Mutations of a minibinder against an Ascaris lumbricoides bZIP transcription factor

An exposed helix offers a binder no deep pocket. The site on this bZIP transcription factor from Ascaris lumbricoides was a helical stretch in which aliphatic side chains lay among charged and polar ones, so a partner had to cover a narrow nonpolar surface while accommodating the charges beside it. The starting binder was a helical miniprotein of 68 residues.

Target sequence: LVNSHVRRLEEELADAKATVATLEADLEKALTRLHTIEEQYTTLQLENNKLHAEIDAVNRQNDGLKVNYFIPLPSRELV

Starting binder sequence: DDKELLEHSPEAQELARKIRKIVSRLVEIGGEEAIIDLRKLAKKEPGLSQRILKDSVDEVEREWRKRQ

Structure prediction before any mutation:
Amino acid sequence: LVNSHVRRLEEELADAKATVATLEADLEKALTRLHTIEEQYTTLQLENNKLHAEIDAVNRQNDGLKVNYFIPLPSRELV
Amino acid sequence: DDKELLEHSPEAQELARKIRKIVSRLVEIGGEEAIIDLRKLAKKEPGLSQRILKDSVDEVEREWRKRQ
């Protein structure tokens, strides 16, 4: 009777240890995925910045072409 | 920044909820020693992971101490 009670307590302890190990493994997986998401976000931000710079350059090129079609404003007389 | 990513990533939000549940269960099992160990782990984490884990431990510790 005492030996079976001790055996039952030992089984409960082993189950608790297995539960903790599973929880710790799941935590590590979640933290690793968060790190991956953050790296992907940073990479996308850098590419987005590059694309915006390219769009701005194209817009400046187009603005130069539009100047060729507009009547220039008269020069202002300055002292 | 970390808050802007969290606001716009449903997956990061789900992971934050999952981490909160895992931390809660670990503290239920390990009490104050689990809190100490999880804070040590949080300090080793970079960026968003550190913020989420630290916030989770802070919330779980407050609730755990109310029940002690």
């Amino acid at each position: 009777l005492v030996n079976s009670h001790v055996r039952r307590l030992e089984e409960e302890l082993a189950d608790a240890k297995a539960t903790v190990a599973t929880l710790e493994a799941d935590l590590e997986k979640a933290l690793t995925r968060l790190h991956t998401i953050e790296e992907q976000y940073t990479t996308l931000q850098l590419e987005n910045n590059k694309l915006h710079a390219e769009i701005d350059a194209v817009n400046r090129q187009n603005d130069g072409l539009k100047v060729n079609y507009f009547i220039p404003l008269p020069s202002r007389e300055l002292v | 920044d970390d808050k802007e990513l969290l606001e716009h990533s449903p997956e990061a939000q789900e992971l934050a909820r999952k981490i909160r549940k895992i931390v809660s269960r670990l503290v239920e099992i390990g009490g104050e020693e689990a809190i100490i160990d999880l804070r040590k782990l949080a300090k080793k984490e970079p960026g968003l992971s550190q913020r989420i884990l630290k916030d989770s431990v802070d919330e779980v510790e407050r609730e755990w101490r109310k029940r002690q």

All structures were predicted, and every effect reported here came from a computed assessment of the interface, not from measurement.

In the starting model, binder helix 2 ran along the target from Val20 to Ile37. Helix 1 extended the contact to target Tyr41, while helix 4 and the loop before it met target Leu31, Leu34 and Glu38.

The first trial combined A12L and E45A, following which the complex showed impaired predicted binding. In binder helix 2, Ala12 had only grazed target Leu34 and Ile37, whereas leucine rested against Ile37. In the loop, alanine gave up the contact that Glu45 had made with target Leu31, and binder Glu11 also stopped packing against target Arg33. The added nonpolar contact apparently did not offset the other changes, although neither mutation was tested alone.

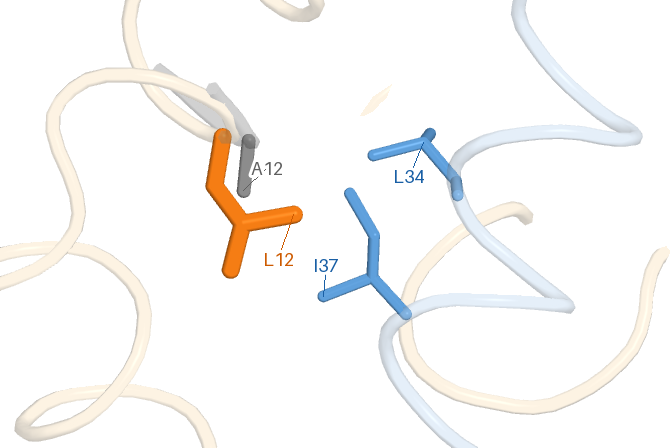
A12L is shown near target Leu34 and Ile37, with the old side chain in gray, the new one in orange and target residues in blue. Throughout, dashed lines are the polar contacts of just the one model drawn; the discussion ignores those that don't recur across predictions.

The L26V variant was predicted to lose affinity. Leu26 in binder helix 2 had spanned target Val20 and Leu23, but valine reached only Leu23, and binder Leu53 lost its contact with target Leu31. Because valine is also nonpolar, the loss suggested that this position needed the reach of leucine as well as its hydrophobicity.

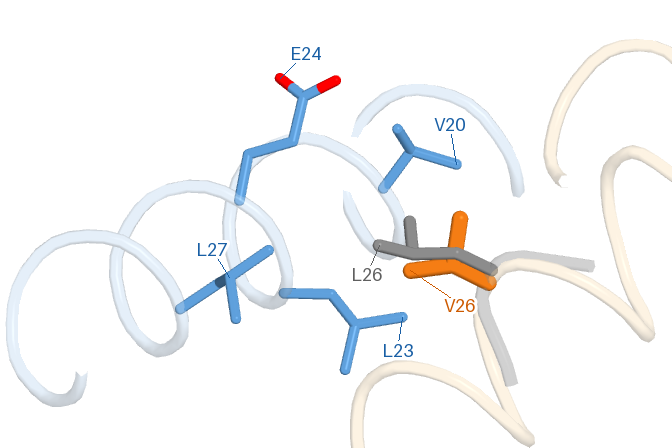
L26V is shown with target Val20, Leu23, Glu24 and Leu27.

With I29T in place, the starting design was expected to remain the better binder. Both isoleucine and threonine at this helix 2 position lay against target Val20. Threonine is smaller and carries a hydroxyl, so it may have covered the valine less well, but the contacts themselves showed no difference.

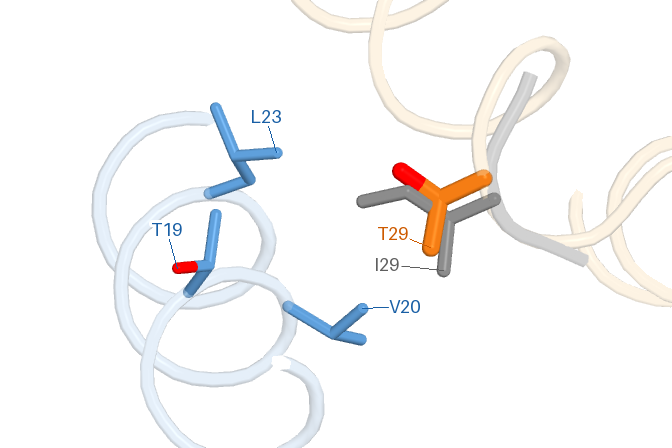
I29T is shown with target Thr19, Val20 and Leu23.

The binder bearing I29Q was predicted to hold the target about as well as the starting design. Glutamine also kept the contact with target Val20, so polarity alone was unlikely to explain the threonine result. Its longer chain could plausibly lay methylene groups against the valine while leaving the amide in solvent. With no gain, Ile29 was retained.

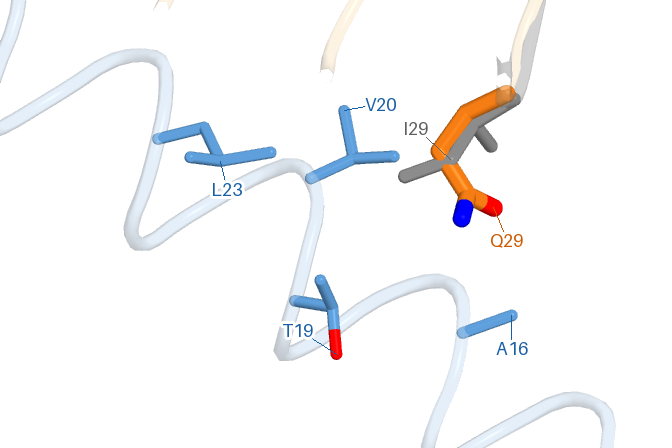
I29Q is shown with target Ala16, Thr19, Val20 and Leu23.

S49L appeared to leave the computed affinity far lower. Ser49 in binder helix 4 had formed a hydrogen bond to the backbone of target Leu31, which leucine exchanged for packing against Leu31 and Leu34. Binder Leu48 also lost its backbone hydrogen bond to target Glu38, and binder Glu45 and Glu11 no longer packed against target Leu31 and Arg33, respectively. These wider losses suggested that a bulky side chain disturbed the close approach of the helices.

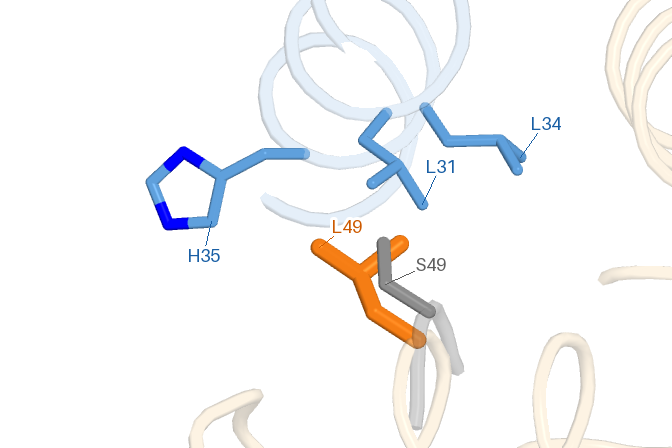
S49L is shown with target Leu31, Leu34 and His35.

Following R25K and L38E, predicted binding was severely impaired. Arg25 in binder helix 2 had lain against target Leu23, and Leu38 in helix 3 had just brushed target Leu27. The mutant could not be placed reliably on the target, so its contacts were unknown. A carboxylate near a nonpolar surface may have been costly, but its effect could not be separated from that of the lysine.

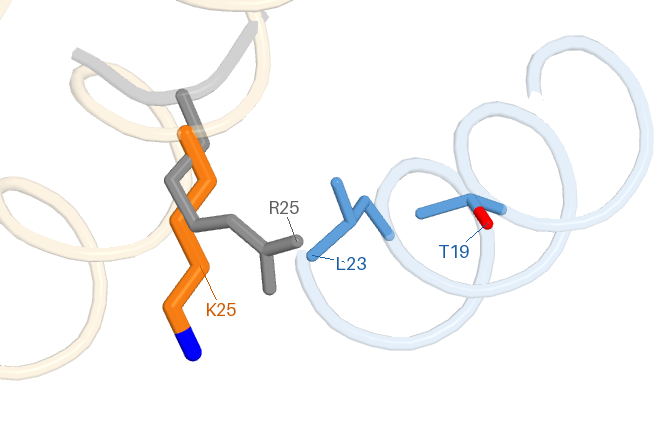
R25K is shown with target Thr19 and Leu23.

The variant with L15V and I52L was expected to lose much of its affinity. Leu15 in binder helix 2 had fitted among target Ala30, Arg33 and Leu34, and Ile52 in helix 4 had met the same Leu34. No dependable binding arrangement emerged for the mutant. Both replacements preserved hydrophobicity, which pointed to side-chain length or shape around Leu34 without identifying the mutation responsible.

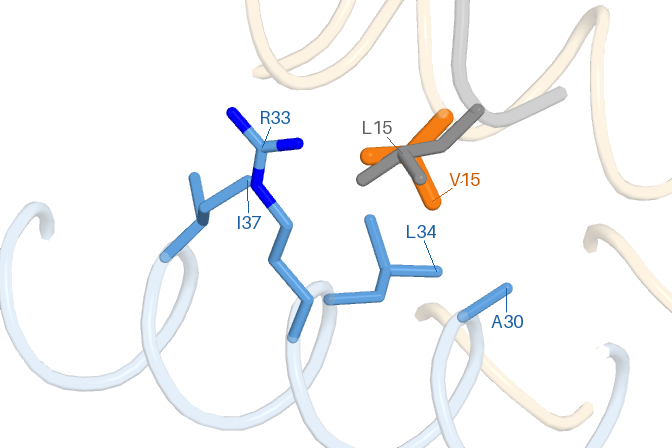
L15V is shown with target Ala30, Arg33, Leu34 and Ile37.

When E11D and I19F were introduced, the starting design remained by far the better predicted binder. In helix 2, Glu11 had formed a salt bridge with target Arg33 and packed against it and Ile37, while binder Ile19 had covered target Leu27 and Ala30. The position of the mutant on the target was uncertain. Aspartate keeps the charge but shortens its reach, and phenylalanine adds a rigid ring, so either could have spoiled the fit.

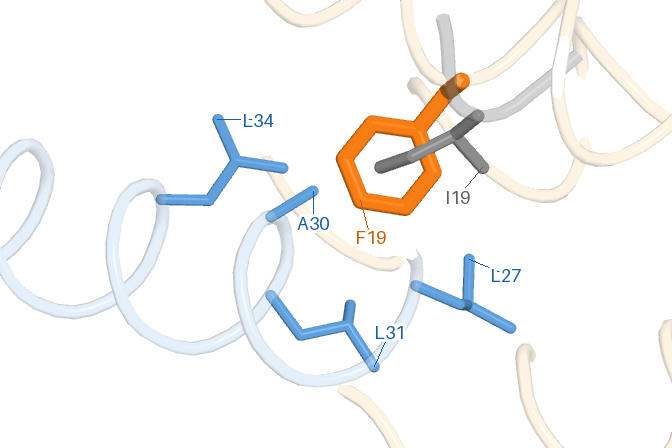
I19F is shown with target Leu27, Ala30, Leu31 and Leu34.

The binder bearing L26H was modelled as holding the target less well than the starting design. Where leucine had packed against target Val20 and Leu23, histidine only skimmed these residues and Glu24. Target Leu31 also lost its hydrogen bond with binder Ser49 and its contact with binder Leu53. Together with the valine result, this suggested that neither a shorter aliphatic group nor a flat polar ring could replace leucine here.

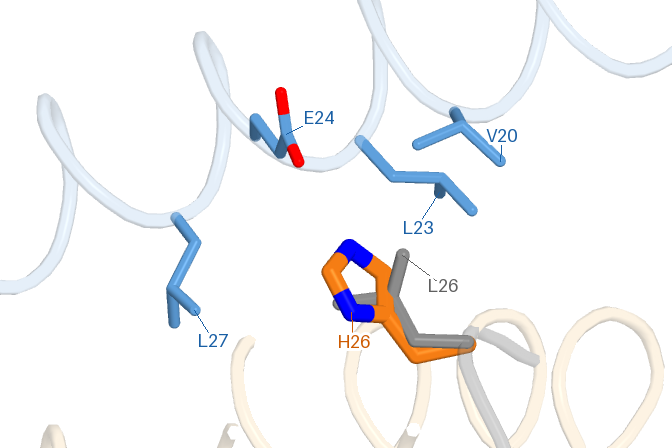
L26H is shown with target Val20, Leu23, Glu24 and Leu27.

L53M seemed to leave predicted affinity about where it was. Leu53 in binder helix 4 had contacted target Leu31, and the longer, flexible methionine reached Leu27 as well. However, binder Ser49 lost its hydrogen bond to the Leu31 backbone. The gain and loss may have balanced, and the mutation was not kept.

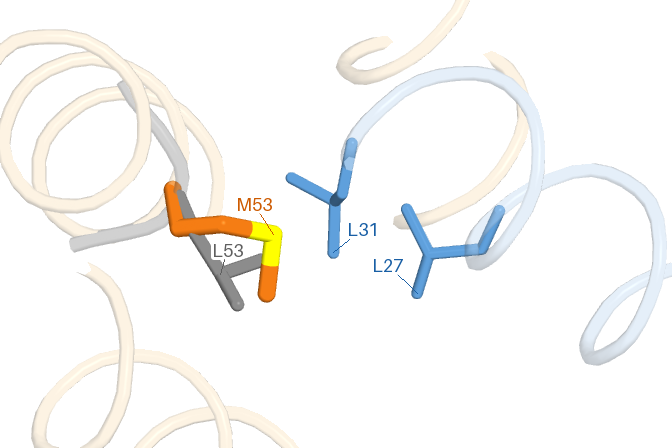
L53M is shown with target Leu27 and Leu31.

Following L15M and I19H, the complex showed greatly impaired predicted binding. Binder Leu15 and Ile19 had together covered target Leu27, Ala30, Arg33 and Leu34 in the middle of the site, and the mutant yielded no trustworthy placement. Burying a polar imidazole against this largely aliphatic patch was a plausible cost, although methionine could also have contributed.

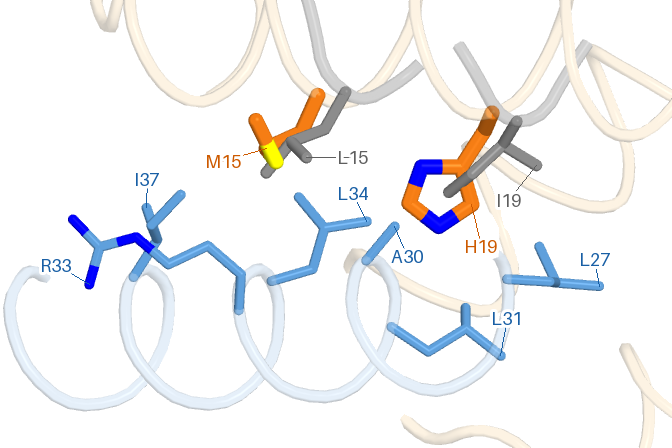
I19H and L15M are shown with target Leu27, Ala30, Leu31, Arg33, Leu34 and Ile37.

The E7A variant was predicted to gain affinity and became the best design so far. Neither glutamate nor alanine at this position in binder helix 1 made a persistent contact with the target, so the contacts did not explain the gain. Alanine favors helix formation, and removing a charge from the acidic N-terminal segment might have eased repulsion, but both ideas remained conjecture. Subsequent trials carried E7A.

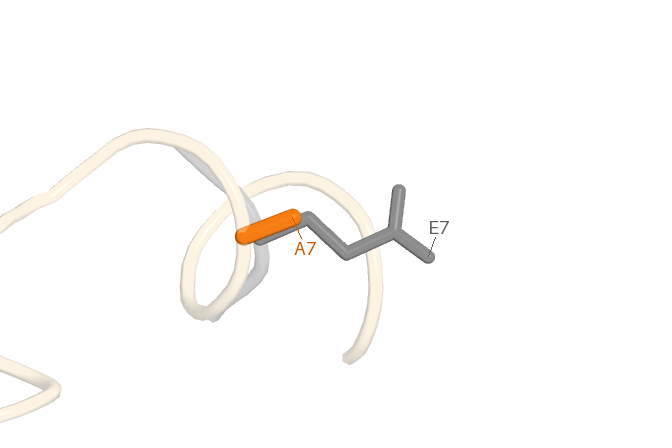
E7A is shown, with no target residue near enough to be drawn.

With A42K and G47N added, the best design so far was expected to remain much the stronger binder. Position 42 in binder helix 3 made no lasting target contact before or after. In the loop, Gly47 had grazed target Glu38, whereas asparagine formed a hydrogen bond to target His35. Binder Ile19 gained contact with target Leu31, and binder Leu48 and Ser49 with target Leu34. Meanwhile, binder Leu5, Glu11 and Glu45 lost their packing against target Ile37, Arg33 and Leu31, respectively. Replacing the flexible glycine may have reshaped the loop and shifted the interface, though a role for the lysine was not excluded.

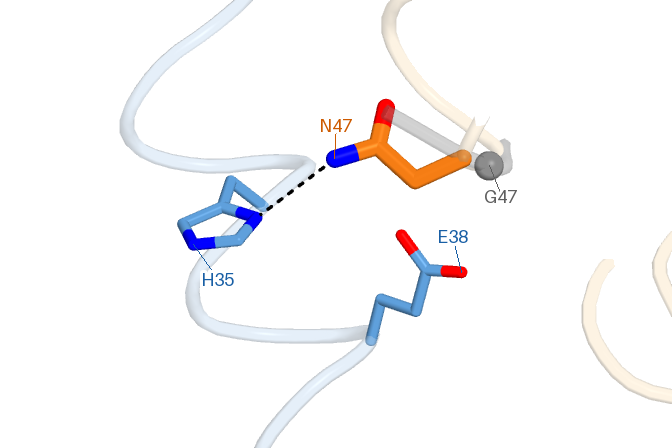
G47N is shown with target His35 and Glu38.

The binder bearing D1N and I22Q was predicted to hold the target far less well than the best design so far. Its first residue stayed peripheral, brushing target Gln45 as well as Tyr41 after mutation. Ile22 in helix 2 had nestled among target Leu23, Asp26 and Leu27, but glutamine made only glancing contact with Leu23 and Asp26. Binder Glu11 also lost its packing against target Arg33. Lost nonpolar packing at position 22 was the likelier cause, although it was not isolated.

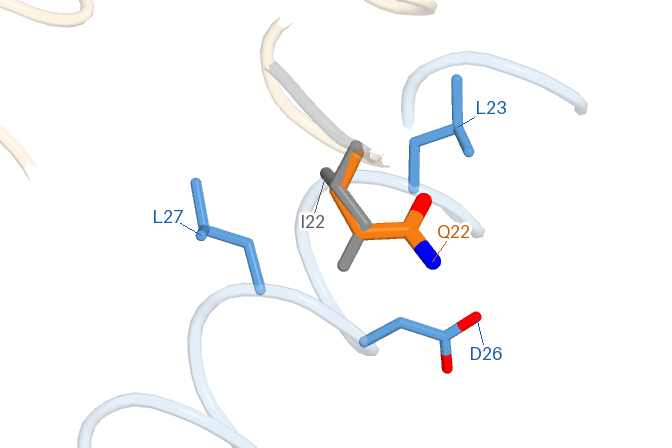
I22Q is shown with target Leu23, Asp26 and Leu27.

L15I appeared to lower the computed affinity. Isoleucine contacted target Ala30, Arg33 and Leu34 just as leucine had, while binder Glu11 again ceased to pack against Arg33. Since the two side chains are isomers, this single mutation suggested that branching next to the backbone suited position 15 poorly, in keeping with the earlier pair that included valine.

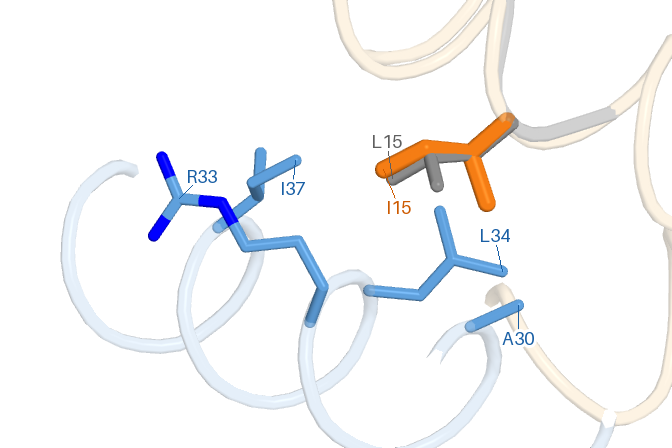
L15I is shown with target Ala30, Arg33, Leu34 and Ile37.

Following E45Q and I52V, the complex showed improved predicted binding, and both mutations joined E7A in the best design so far. Binder Gln45 kept the loop's contact with target Leu31, and Val52 kept the helix 4 contact with target Leu34. Nearby, binder Pro46 now rested against target His35, and binder Leu48 against target Leu34 and Glu38. A neutral loop residue, a smaller helix 4 residue or both may have let this region settle closer. Binder Glu11 lost its packing against target Arg33 here too, so that loss alone was a poor explanation for earlier declines.

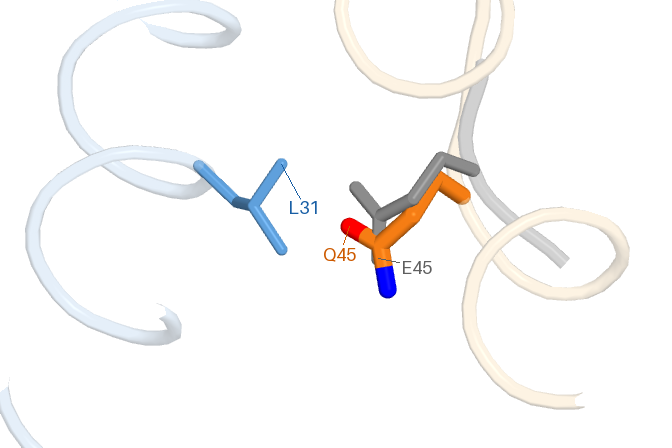
E45Q is shown with target Leu31.

The L41K variant was expected roughly to keep the affinity of the best design so far. Leu41 in binder helix 3 had lain at the fringe of target Leu27, Glu28 and Leu31. Lysine packed against Leu27 and formed a salt bridge with Glu28. Exposed ion pairs often repay little more than the cost of displacing water and ordering a flexible chain, which may explain the lack of gain. Leu41 was retained.

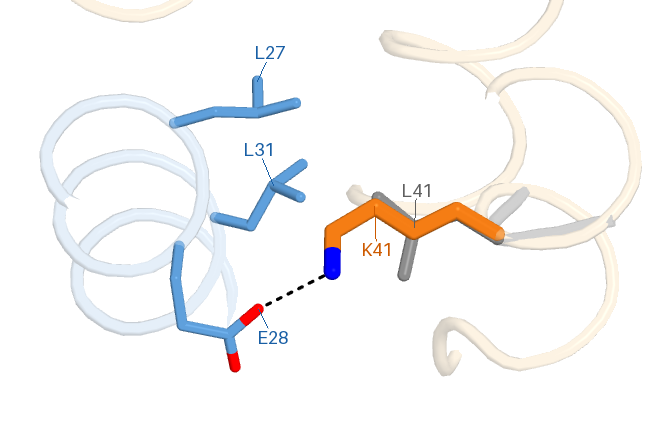
L41K is shown with target Leu27, Glu28 and Leu31.

When L53Y was introduced, the best design so far remained the better predicted binder by a wide margin. Tyrosine in binder helix 4 contacted target Leu27 in addition to the Leu31 that leucine had met. Methionine had reached the same residues without penalty in the starting design, so the contacts did not account for the drop. The rigid ring or its hydroxyl may have been hard to accommodate.

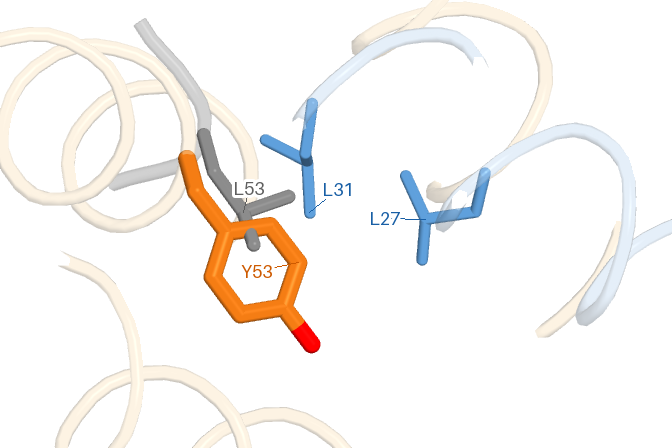
L53Y is shown with target Leu27 and Leu31.

The best design overall carried E7A, E45Q and I52V. It was predicted to bind better than the starting design, and its interface was modelled with confidence.

Final binder sequence: DDKELLAHSPEAQELARKIRKIVSRLVEIGGEEAIIDLRKLAKKQPGLSQRVLKDSVDEVEREWRKRQ

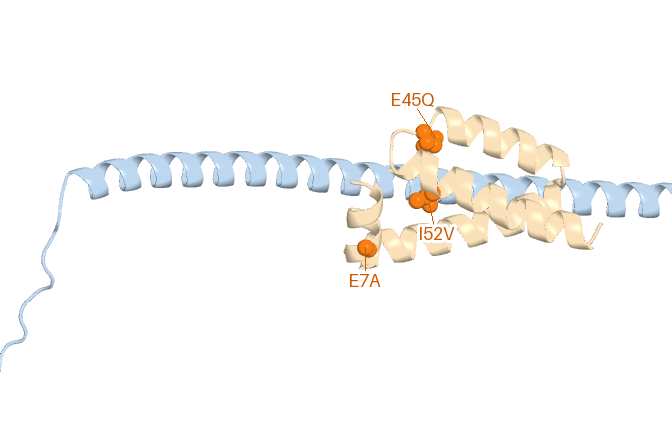
The whole final complex is shown with the target in pale blue, the binder in pale orange and the side chains introduced by E7A, E45Q and I52V as orange spheres.

Overall, the predictions favored a closely fitted aliphatic face on binder helix 2, with Leu15, Ile19, Ile22 and Leu26 covering the target from Val20 to Leu34. Single mutations supported leucine at positions 15 and 26, whereas the case for isoleucine at 19 and 22 rested on paired mutations. Toward the ends of the site, binder position 29 accepted isoleucine or glutamine better than threonine, Glu11 paired with target Arg33, and Leu5 covered target Ile37, Glu38 and Tyr41. Against target Leu31, Leu34, His35 and Glu38, the preferred binder combined Gln45 with Val52, packed with Pro46 and Leu48, and kept a small hydrogen-bonding serine at 49 and leucine at 53, where methionine was tolerated. Away from the contacts, alanine was preferred to glutamate at 7. The predictions argued against bulk at binder position 49, tyrosine at 53, branching next to the backbone at 15, and shorter or polar replacements in the middle of the helix 2 face.